# Changing a minibinder against a Kitasatospora cupin domain-containing protein

The target is a cupin domain-containing protein from Kitasatospora.

Target sequence: MNEATKAQYLDGEVMPSGMVVEEVAGGPGTPLAGWPFEASRFTVPPGATSELDRHRVSEVWMVRAGTGTVRSEDRSIELAAGDCVYFPSFVPHQVTNSGDGPLEVFSLWWSGEER

Starting binder sequence: EDFLEFFRKGGRFRLNGREYDVREFPTIFELKEELQKAIRSGDPERIIEAAKKLMYALIYHLEN

Modelled complex:
């Protein structure tokens, strides 16, 4: 008999900034199988700034733990645990962790053409 | 607050001044369907709300 399927984080990838990205498994037998969304958790170490990103996919971040300052073009947004920010397609984004502990963020993204 | 409180409280969180409990949510599939509807609407506030509910449910499932 097969056991009930549960979501899992894959092994983390360390980026040049020191940010660690752990994608959520989306293959057959997972809750995300066949979904139009992908998910990840990323962790920004204290004092680090994530890579500047700009891409076709739309993305929502929710802070899981810690704090951070998001910069997008000429705007700055302070985030703390439970706060969310939405980046439509091609909106640039980057986050700096000025805190003492890790900044952990849960992310969902999709190919979102709004029109 | 942080997710230690979320798990300590059994999956409760606050969104737009309302308190929710992930264990009372529709299935993760239904939450995904609601996010798809929000995306089609093009309304950023609706997208954020649906995404947040789905993300809390996923985090609970992944880490509890």
């Amino acid at each position: 008999m097969n056991e009930a399927t549960k979501a899992q984080y894959l092994d983390g990838e360390v980026m040049p900034s020191g940010m660690v990205v752990e994608e959520v498994a989306g293959g057959p037998g997972t809750p995300l199988a066949g979904w139009p969304f992908e998910a990840s958790r990323f962790t920004v170490p204290p004092g680090a700034t994530s890579e500047l990103d700009r891409h076709r996919v739309s993305e929502v971040w929710m802070v899981r733990a810690g704090t951070g300052t998001v910069r997008s073009e000429d705007r700055s947004i302070e985030l703390a645990a439970g706060d969310c920010v939405y980046f439509p397609s091609f909106v640039p984004h980057q986050v700096t962790n000025s805190g003492d502990g890790p900044l952990e963020v849960f992310s969902l993204w999709w190919s979102g053409e709004e029109r | 607050e942080d997710f230690l409180e979320f798990f300590r409280k059994g999956g409760r969180f606050r969104l737009n001044g309302r308190e929710y409990d992930v264990r009372e949510f529709p299935t993760i599939f239904e939450l995904k369907e609601e996010l798809q509807k929000a995306i089609r609407s093009g309304d950023p506030e609706r997208i954020i709300e649906a995404a947040k509910k789905l993300m809390y449910a996923l985090i609970y499932h992944l880490e509890n």

All structures and effects described here are predicted, and none comes from a measurement.

## Leu62→His

Problem: Binder Leu62, in helix 3, packs against target Ala7, Gln8, Tyr9, Val24 and Phe106. Is the Leu62→His mutant predicted to bind more strongly than the parent sequence, meaning the best design so far?

Solution: No, it is predicted to bind far more weakly, with no reliable placement on the target. A polar, rigid ring probably suits this largely nonpolar site less well than leucine.

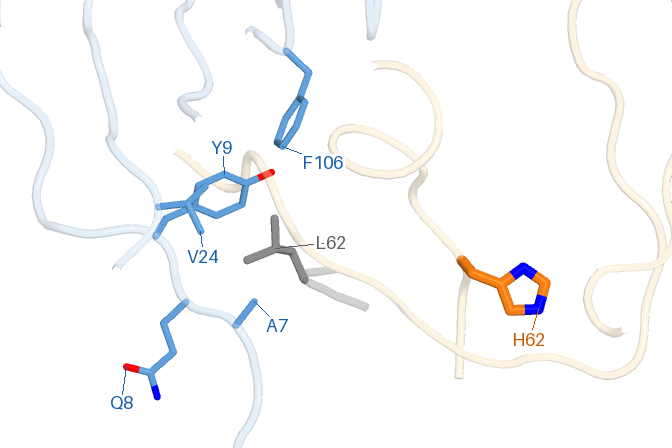
Leu62→His overlaid on the parent's pose near target Tyr9, Val24 and Phe106, with the old side chain gray, the new one orange and target residues blue. The close-ups each come from a single predicted structure, whose polar contacts are dashed; the description keeps to bonds found in a majority of the models.

## Pro44→Ala and Met55→Tyr

Problem: In binder helix 3, Pro44 touches target Tyr86, while Met55 lies across target Val60, Met62, Phe106 and Leu108. Do Pro44→Ala and Met55→Tyr improve on the parent sequence?

Solution: No, predicted binding takes a large step backward, and the pose is uncertain. Tyrosine may be too stiff and bulky for the strand surface that methionine fits, though either change could be responsible.

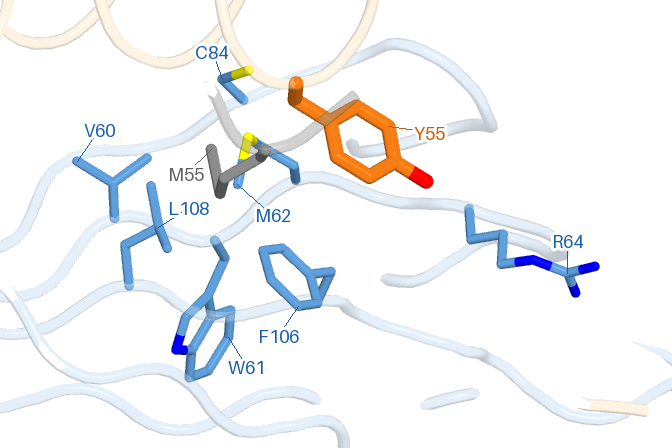
Met55→Tyr beside target Val60, Met62, Phe106 and Leu108.

## Leu35→Arg

Problem: Binder Leu35, in helix 2, rests on target Phe37. How does binding shift, if at all, with Leu35→Arg?

Solution: Predicted binding shifts sharply downward, and no dependable complex emerges. The likely cost is burying a charge where leucine offers a greasy surface to an aromatic ring.

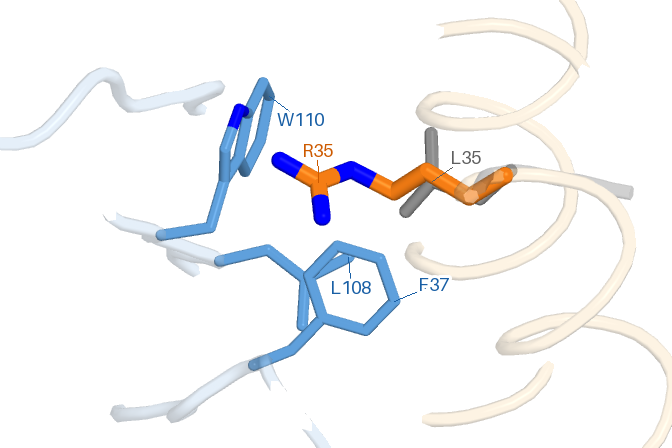
Leu35→Arg overlaid on the parent's pose near target Phe37, Leu108 and Trp110.

## Ala51→Gln and Leu58→Phe

Problem: In binder helix 3, Ala51 meets target Val60 and Leu58 meets target Phe106. Is the mutant with Ala51→Gln and Leu58→Phe a poorer binder than the parent sequence?

Solution: Yes, it is predicted to be much poorer, with no clear binding position. Both side chains grow, so crowding at either site is plausible.

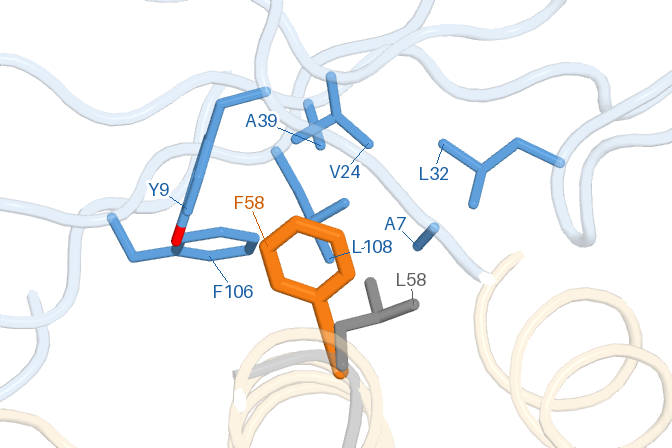
Leu58→Phe overlaid on the parent's pose near target Val24, Leu32, Phe106 and Leu108.

## Gln36→Lys

Problem: Binder Gln36, in helix 2, lies against the target loop residues Pro36 and Phe37. Is the Gln36→Lys mutant expected to bind more strongly?

Solution: No, it is expected to bind more weakly. Lysine keeps both contacts, and binder Arg40 now touches target Arg115. Added positive charge may be unwelcome beside this nonpolar loop, but the contacts alone do not settle the cause.

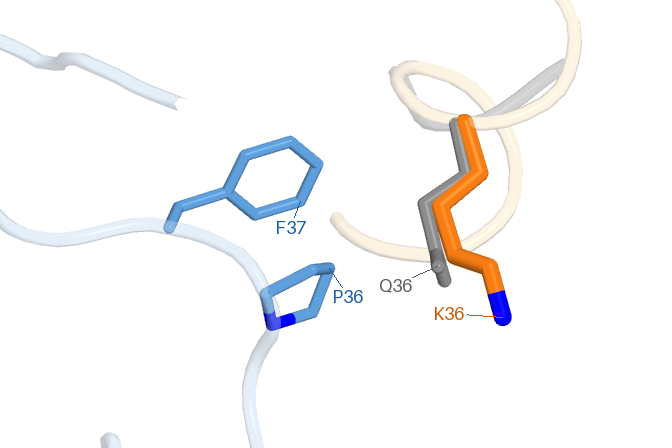
Gln36→Lys beside target Pro36 and Phe37.

## Ile39→Pro and Glu63→Lys

Problem: Binder Ile39, in helix 2, contacts target Phe37 and Trp110. Binder Glu63, in helix 3, packs against and hydrogen-bonds to target Tyr9, and forms salt bridges with target Arg41 and Arg64. Are Ile39→Pro and Glu63→Lys an improvement?

Solution: No, the prediction is a major setback, without a trustworthy pose. Proline can disrupt a helix, and lysine would face arginines of like charge. Either might suffice.

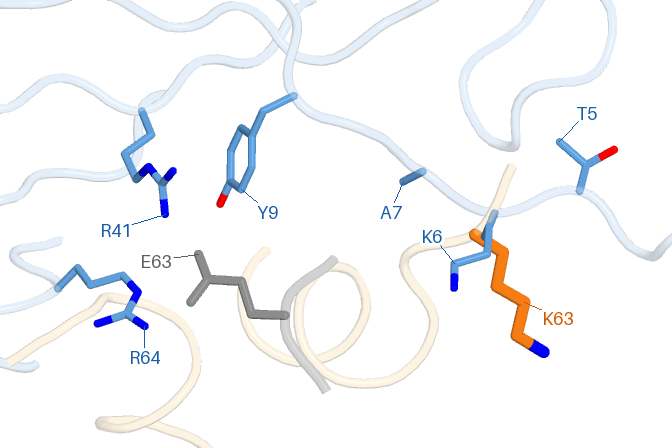
Glu63→Lys overlaid on the parent's pose near target Tyr9, Arg41 and Arg64.

## Phe3→Tyr and Leu58→Lys

Problem: Binder Phe3, in helix 1, touches target Met62 and Arg64, and binder Leu58 sits against target Phe106. Which way does binding move with Phe3→Tyr and Leu58→Lys?

Solution: It falls steeply in the prediction, and the binder's placement is unresolved. A lysine charge among nonpolar residues seems more disruptive than one extra hydroxyl, although the changes are not tested separately.

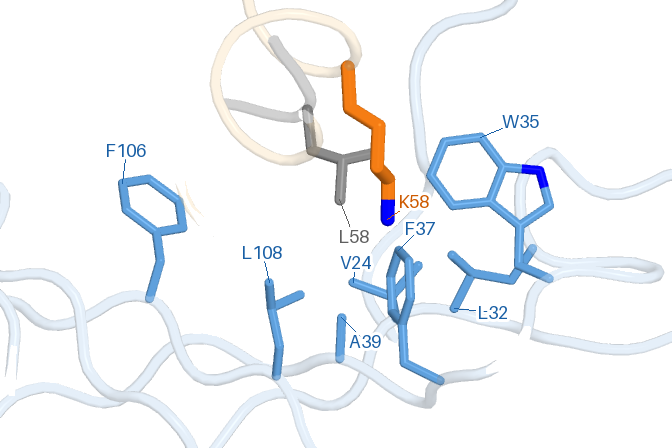
Leu58→Lys among target Val24, Trp35, Phe106 and Leu108.

## Phe3→Trp

Problem: Binder Phe3 lays its ring against target Met62 and Arg64. Does Phe3→Trp make a poorer binder than the parent sequence?

Solution: No, it is predicted to be about equivalent. Tryptophan keeps both contacts and adds a hydrogen bond to the backbone of target Arg64. The site seems to have room for a larger ring without rewarding it. The parent sequence keeps Phe3.

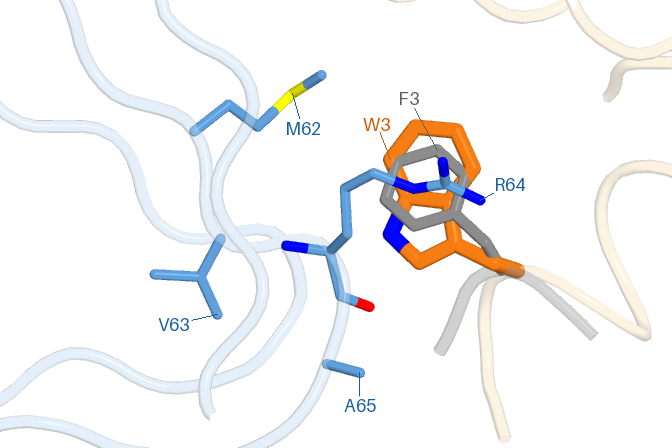
Phe3→Trp beside target Met62 and Arg64.

## Gln36→Ile and Lys53→Tyr

Problem: Binder Gln36 touches target Pro36 and Phe37, while binder Lys53, in helix 3, has no lasting target contact. Is the mutant with Gln36→Ile and Lys53→Tyr predicted to bind more strongly?

Solution: Yes, it is predicted to bind more strongly, and both changes enter the parent sequence. Ile36 touches the same loop residues, and Tyr53 makes no consistent contact. Binder Met55 gains target Ser107. Binder Lys52 loses target Met62 and its hydrogen bond to the target Gly82 backbone, and binder Glu63 loses its hydrogen bond to target Tyr9.

Isoleucine plausibly matches the nonpolar loop better than glutamine or lysine does. Tyr53 could also help indirectly, so neither change earns sole credit.

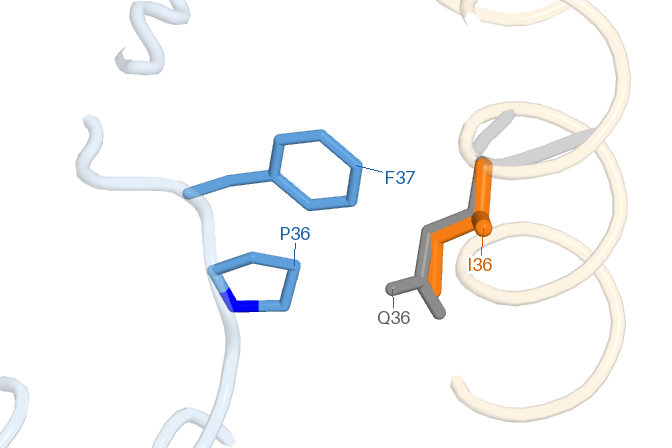
Gln36→Ile beside target Pro36 and Phe37.

## Ile28→Val and Ala51→Met

Problem: Binder Ile28, in helix 2, contacts target Trp35, and binder Ala51 faces target Val60. Do Ile28→Val and Ala51→Met improve on the new parent sequence?

Solution: No, predicted binding is far worse, and no convincing pose forms. Both mutants that enlarge Ala51 fare badly, which suggests little room there, but each carries a second change.

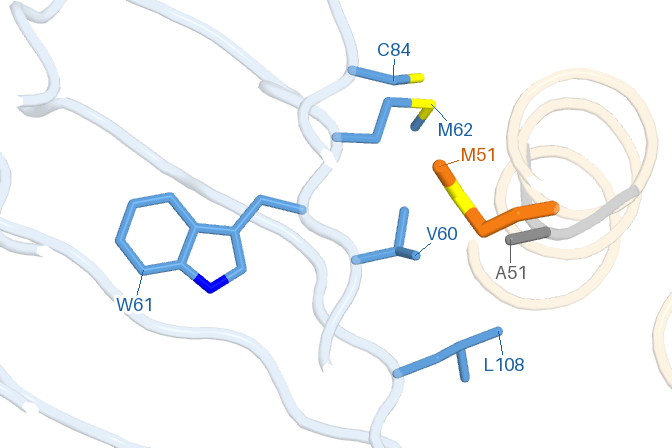
Ala51→Met near target Val60, Met62, Cys84 and Leu108.

## Lys32→Arg and Glu63→Gln

Problem: Binder Lys32, in helix 2, lies along target Trp35 and Phe37, and binder Glu63 forms a salt bridge with target Arg64. What happens to binding with Lys32→Arg and Glu63→Gln?

Solution: Predicted binding drops a long way. Arg32 retains both aromatic contacts, but Gln63 only grazes target Arg64, and binder Ile59 loses contact with that arginine too. The missing salt bridge is the likelier cause, though Arg32 may contribute.

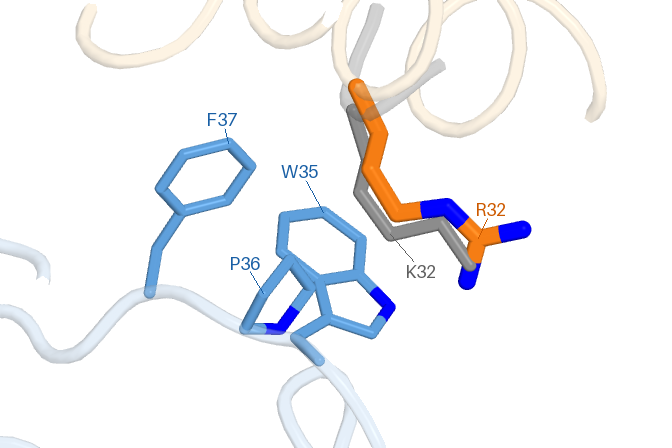
Lys32→Arg beside target Trp35, Pro36 and Phe37.

## Lys32→Leu and Glu63→Leu

Problem: Binder Lys32 contacts target Trp35 and Phe37, and binder Glu63 pairs with target Arg64. Is the mutant with Lys32→Leu and Glu63→Leu a poorer binder?

Solution: Yes, it is modelled as far poorer and cannot be placed reliably. Positive, neutral polar and nonpolar replacements for Glu63 all accompany large losses. This points to a need for negative charge, although position 63 never changes alone.

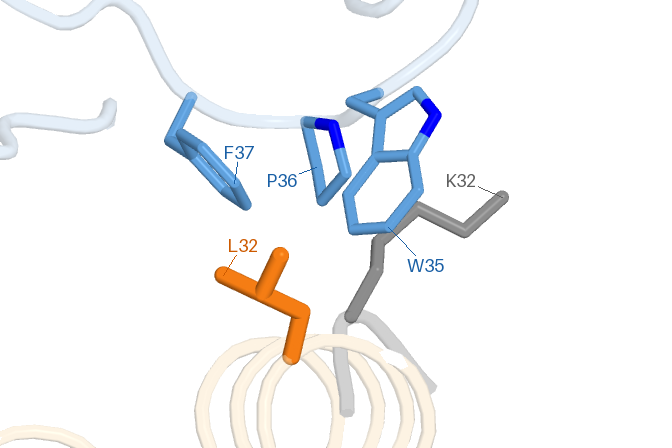
Lys32→Leu beside target Trp35, Pro36 and Phe37.

## Phe25→Met

Problem: In the parent sequence, binder Phe25 in helix 2 touches target Thr5 and Pro31. Is the Phe25→Met mutant expected to bind more strongly?

Solution: No, predicted binding is comparable. Methionine holds no persistent target contact, so the ring's contacts probably add little. Phe25 stays.

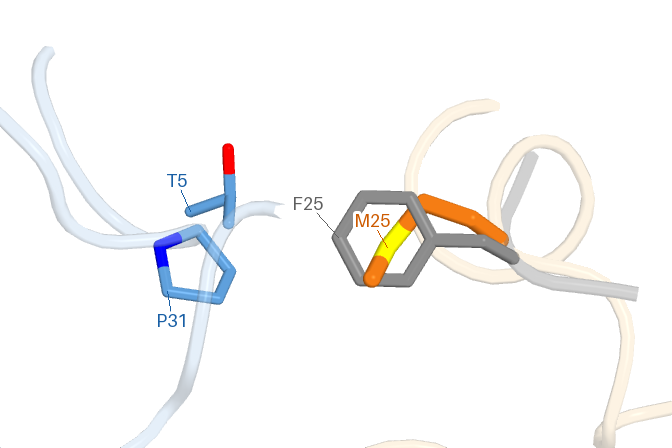
Phe25→Met near target Thr5 and Pro31.

## Phe29→Asn

Problem: Binder Phe29, in helix 2, leans on target Trp35. Is Phe29→Asn an improvement over the parent sequence?

Solution: No, it is predicted to be on par. Asparagine only brushes the tryptophan, suggesting that this aromatic contact is dispensable. Phe29 stays.

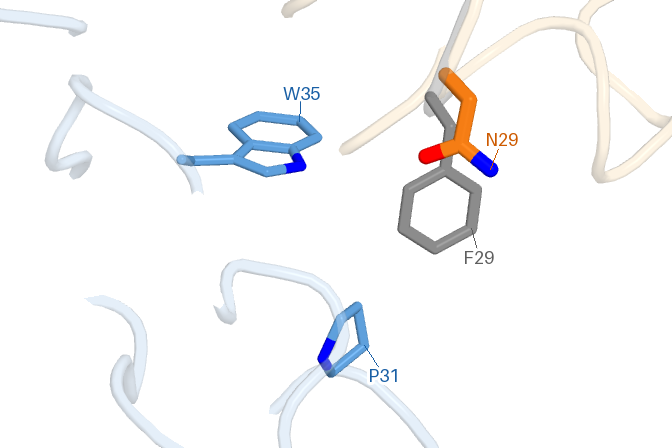
Phe29→Asn near target Pro31 and Trp35.

## Ile28→Leu

Problem: Binder Ile28 sits against target Trp35. How does binding shift, if at all, with Ile28→Leu?

Solution: Predicted binding shifts upward, and Leu28 joins the parent sequence. Leucine makes only light contact with target Pro31 and Trp35, so contacts do not explain the gain. Helices generally accommodate leucine better than the β-branched isoleucine or valine, which may help steady helix 2.

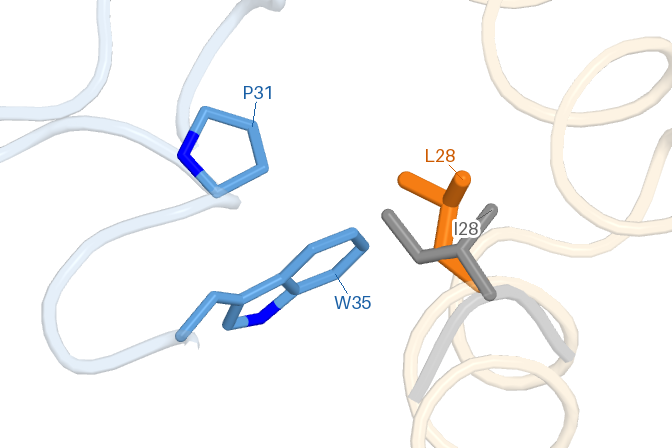
Ile28→Leu near target Pro31 and Trp35.

## Pro26→Glu

Problem: Binder Pro26, in helix 2, has no regular contact with the target. Does Pro26→Glu make a poorer binder than the updated parent sequence?

Solution: No, the two are predicted to be about equal. Glutamate also finds no stable partner, so this position probably contributes little to the interface. Pro26 stays.

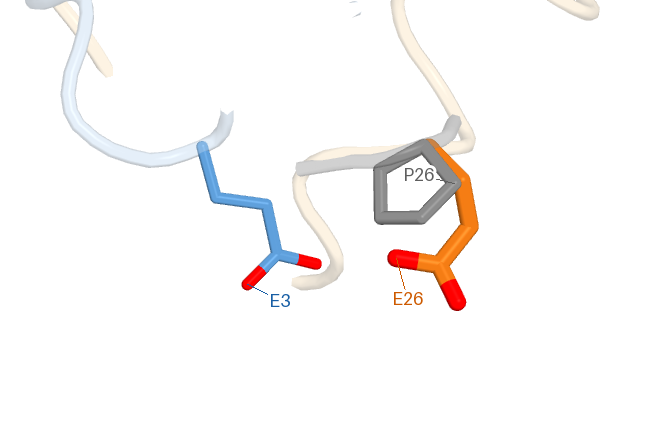
Pro26→Glu with target Glu3.

## The final design and what the target wants

The best design carries Ile28→Leu, Gln36→Ile and Lys53→Tyr. It is predicted to bind far better than the starting binder, and its modelled interface is well defined.

Final binder sequence: EDFLEFFRKGGRFRLNGREYDVREFPTLFELKEELIKAIRSGDPERIIEAAKYLMYALIYHLEN

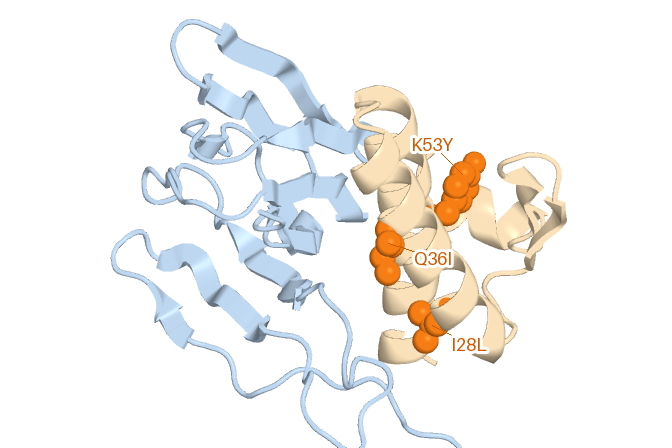
The final complex, with the target pale blue, the binder pale orange and side chains that differ from the start as orange spheres.

The predictions favor a close nonpolar fit between binder helix 3 and the target's strands. Binder Met55 spans target Val60, Met62, Phe106 and Leu108, while binder Leu58, Ile59 and Leu62 gather around target Phe106. Small Ala51 faces target Val60, and binder Pro44, Ile47 and Ile48 cover target Tyr86. Histidine at binder position 62 is strongly disfavored. Paired changes also caution against larger residues at 51, tyrosine at 55, and phenylalanine or lysine at 58.

Along binder helix 2, the predictions favor aliphatic side chains against the target loop from Trp35 to Phe37, supplied by Leu35, Ile36, Ile39 and probably the carbon chain of Lys32. Leucine is preferred at 28. Arginine at 35 and lysine at 36 are best avoided, as is, less certainly, proline at 39.

The main polar preference appears to be an acidic residue at binder position 63, paired with target Arg64, even though target Glu104 lies close by. Binder positions 3, 25, 26 and 29 each accept a substitution with little predicted effect, so they seem to offer the most freedom.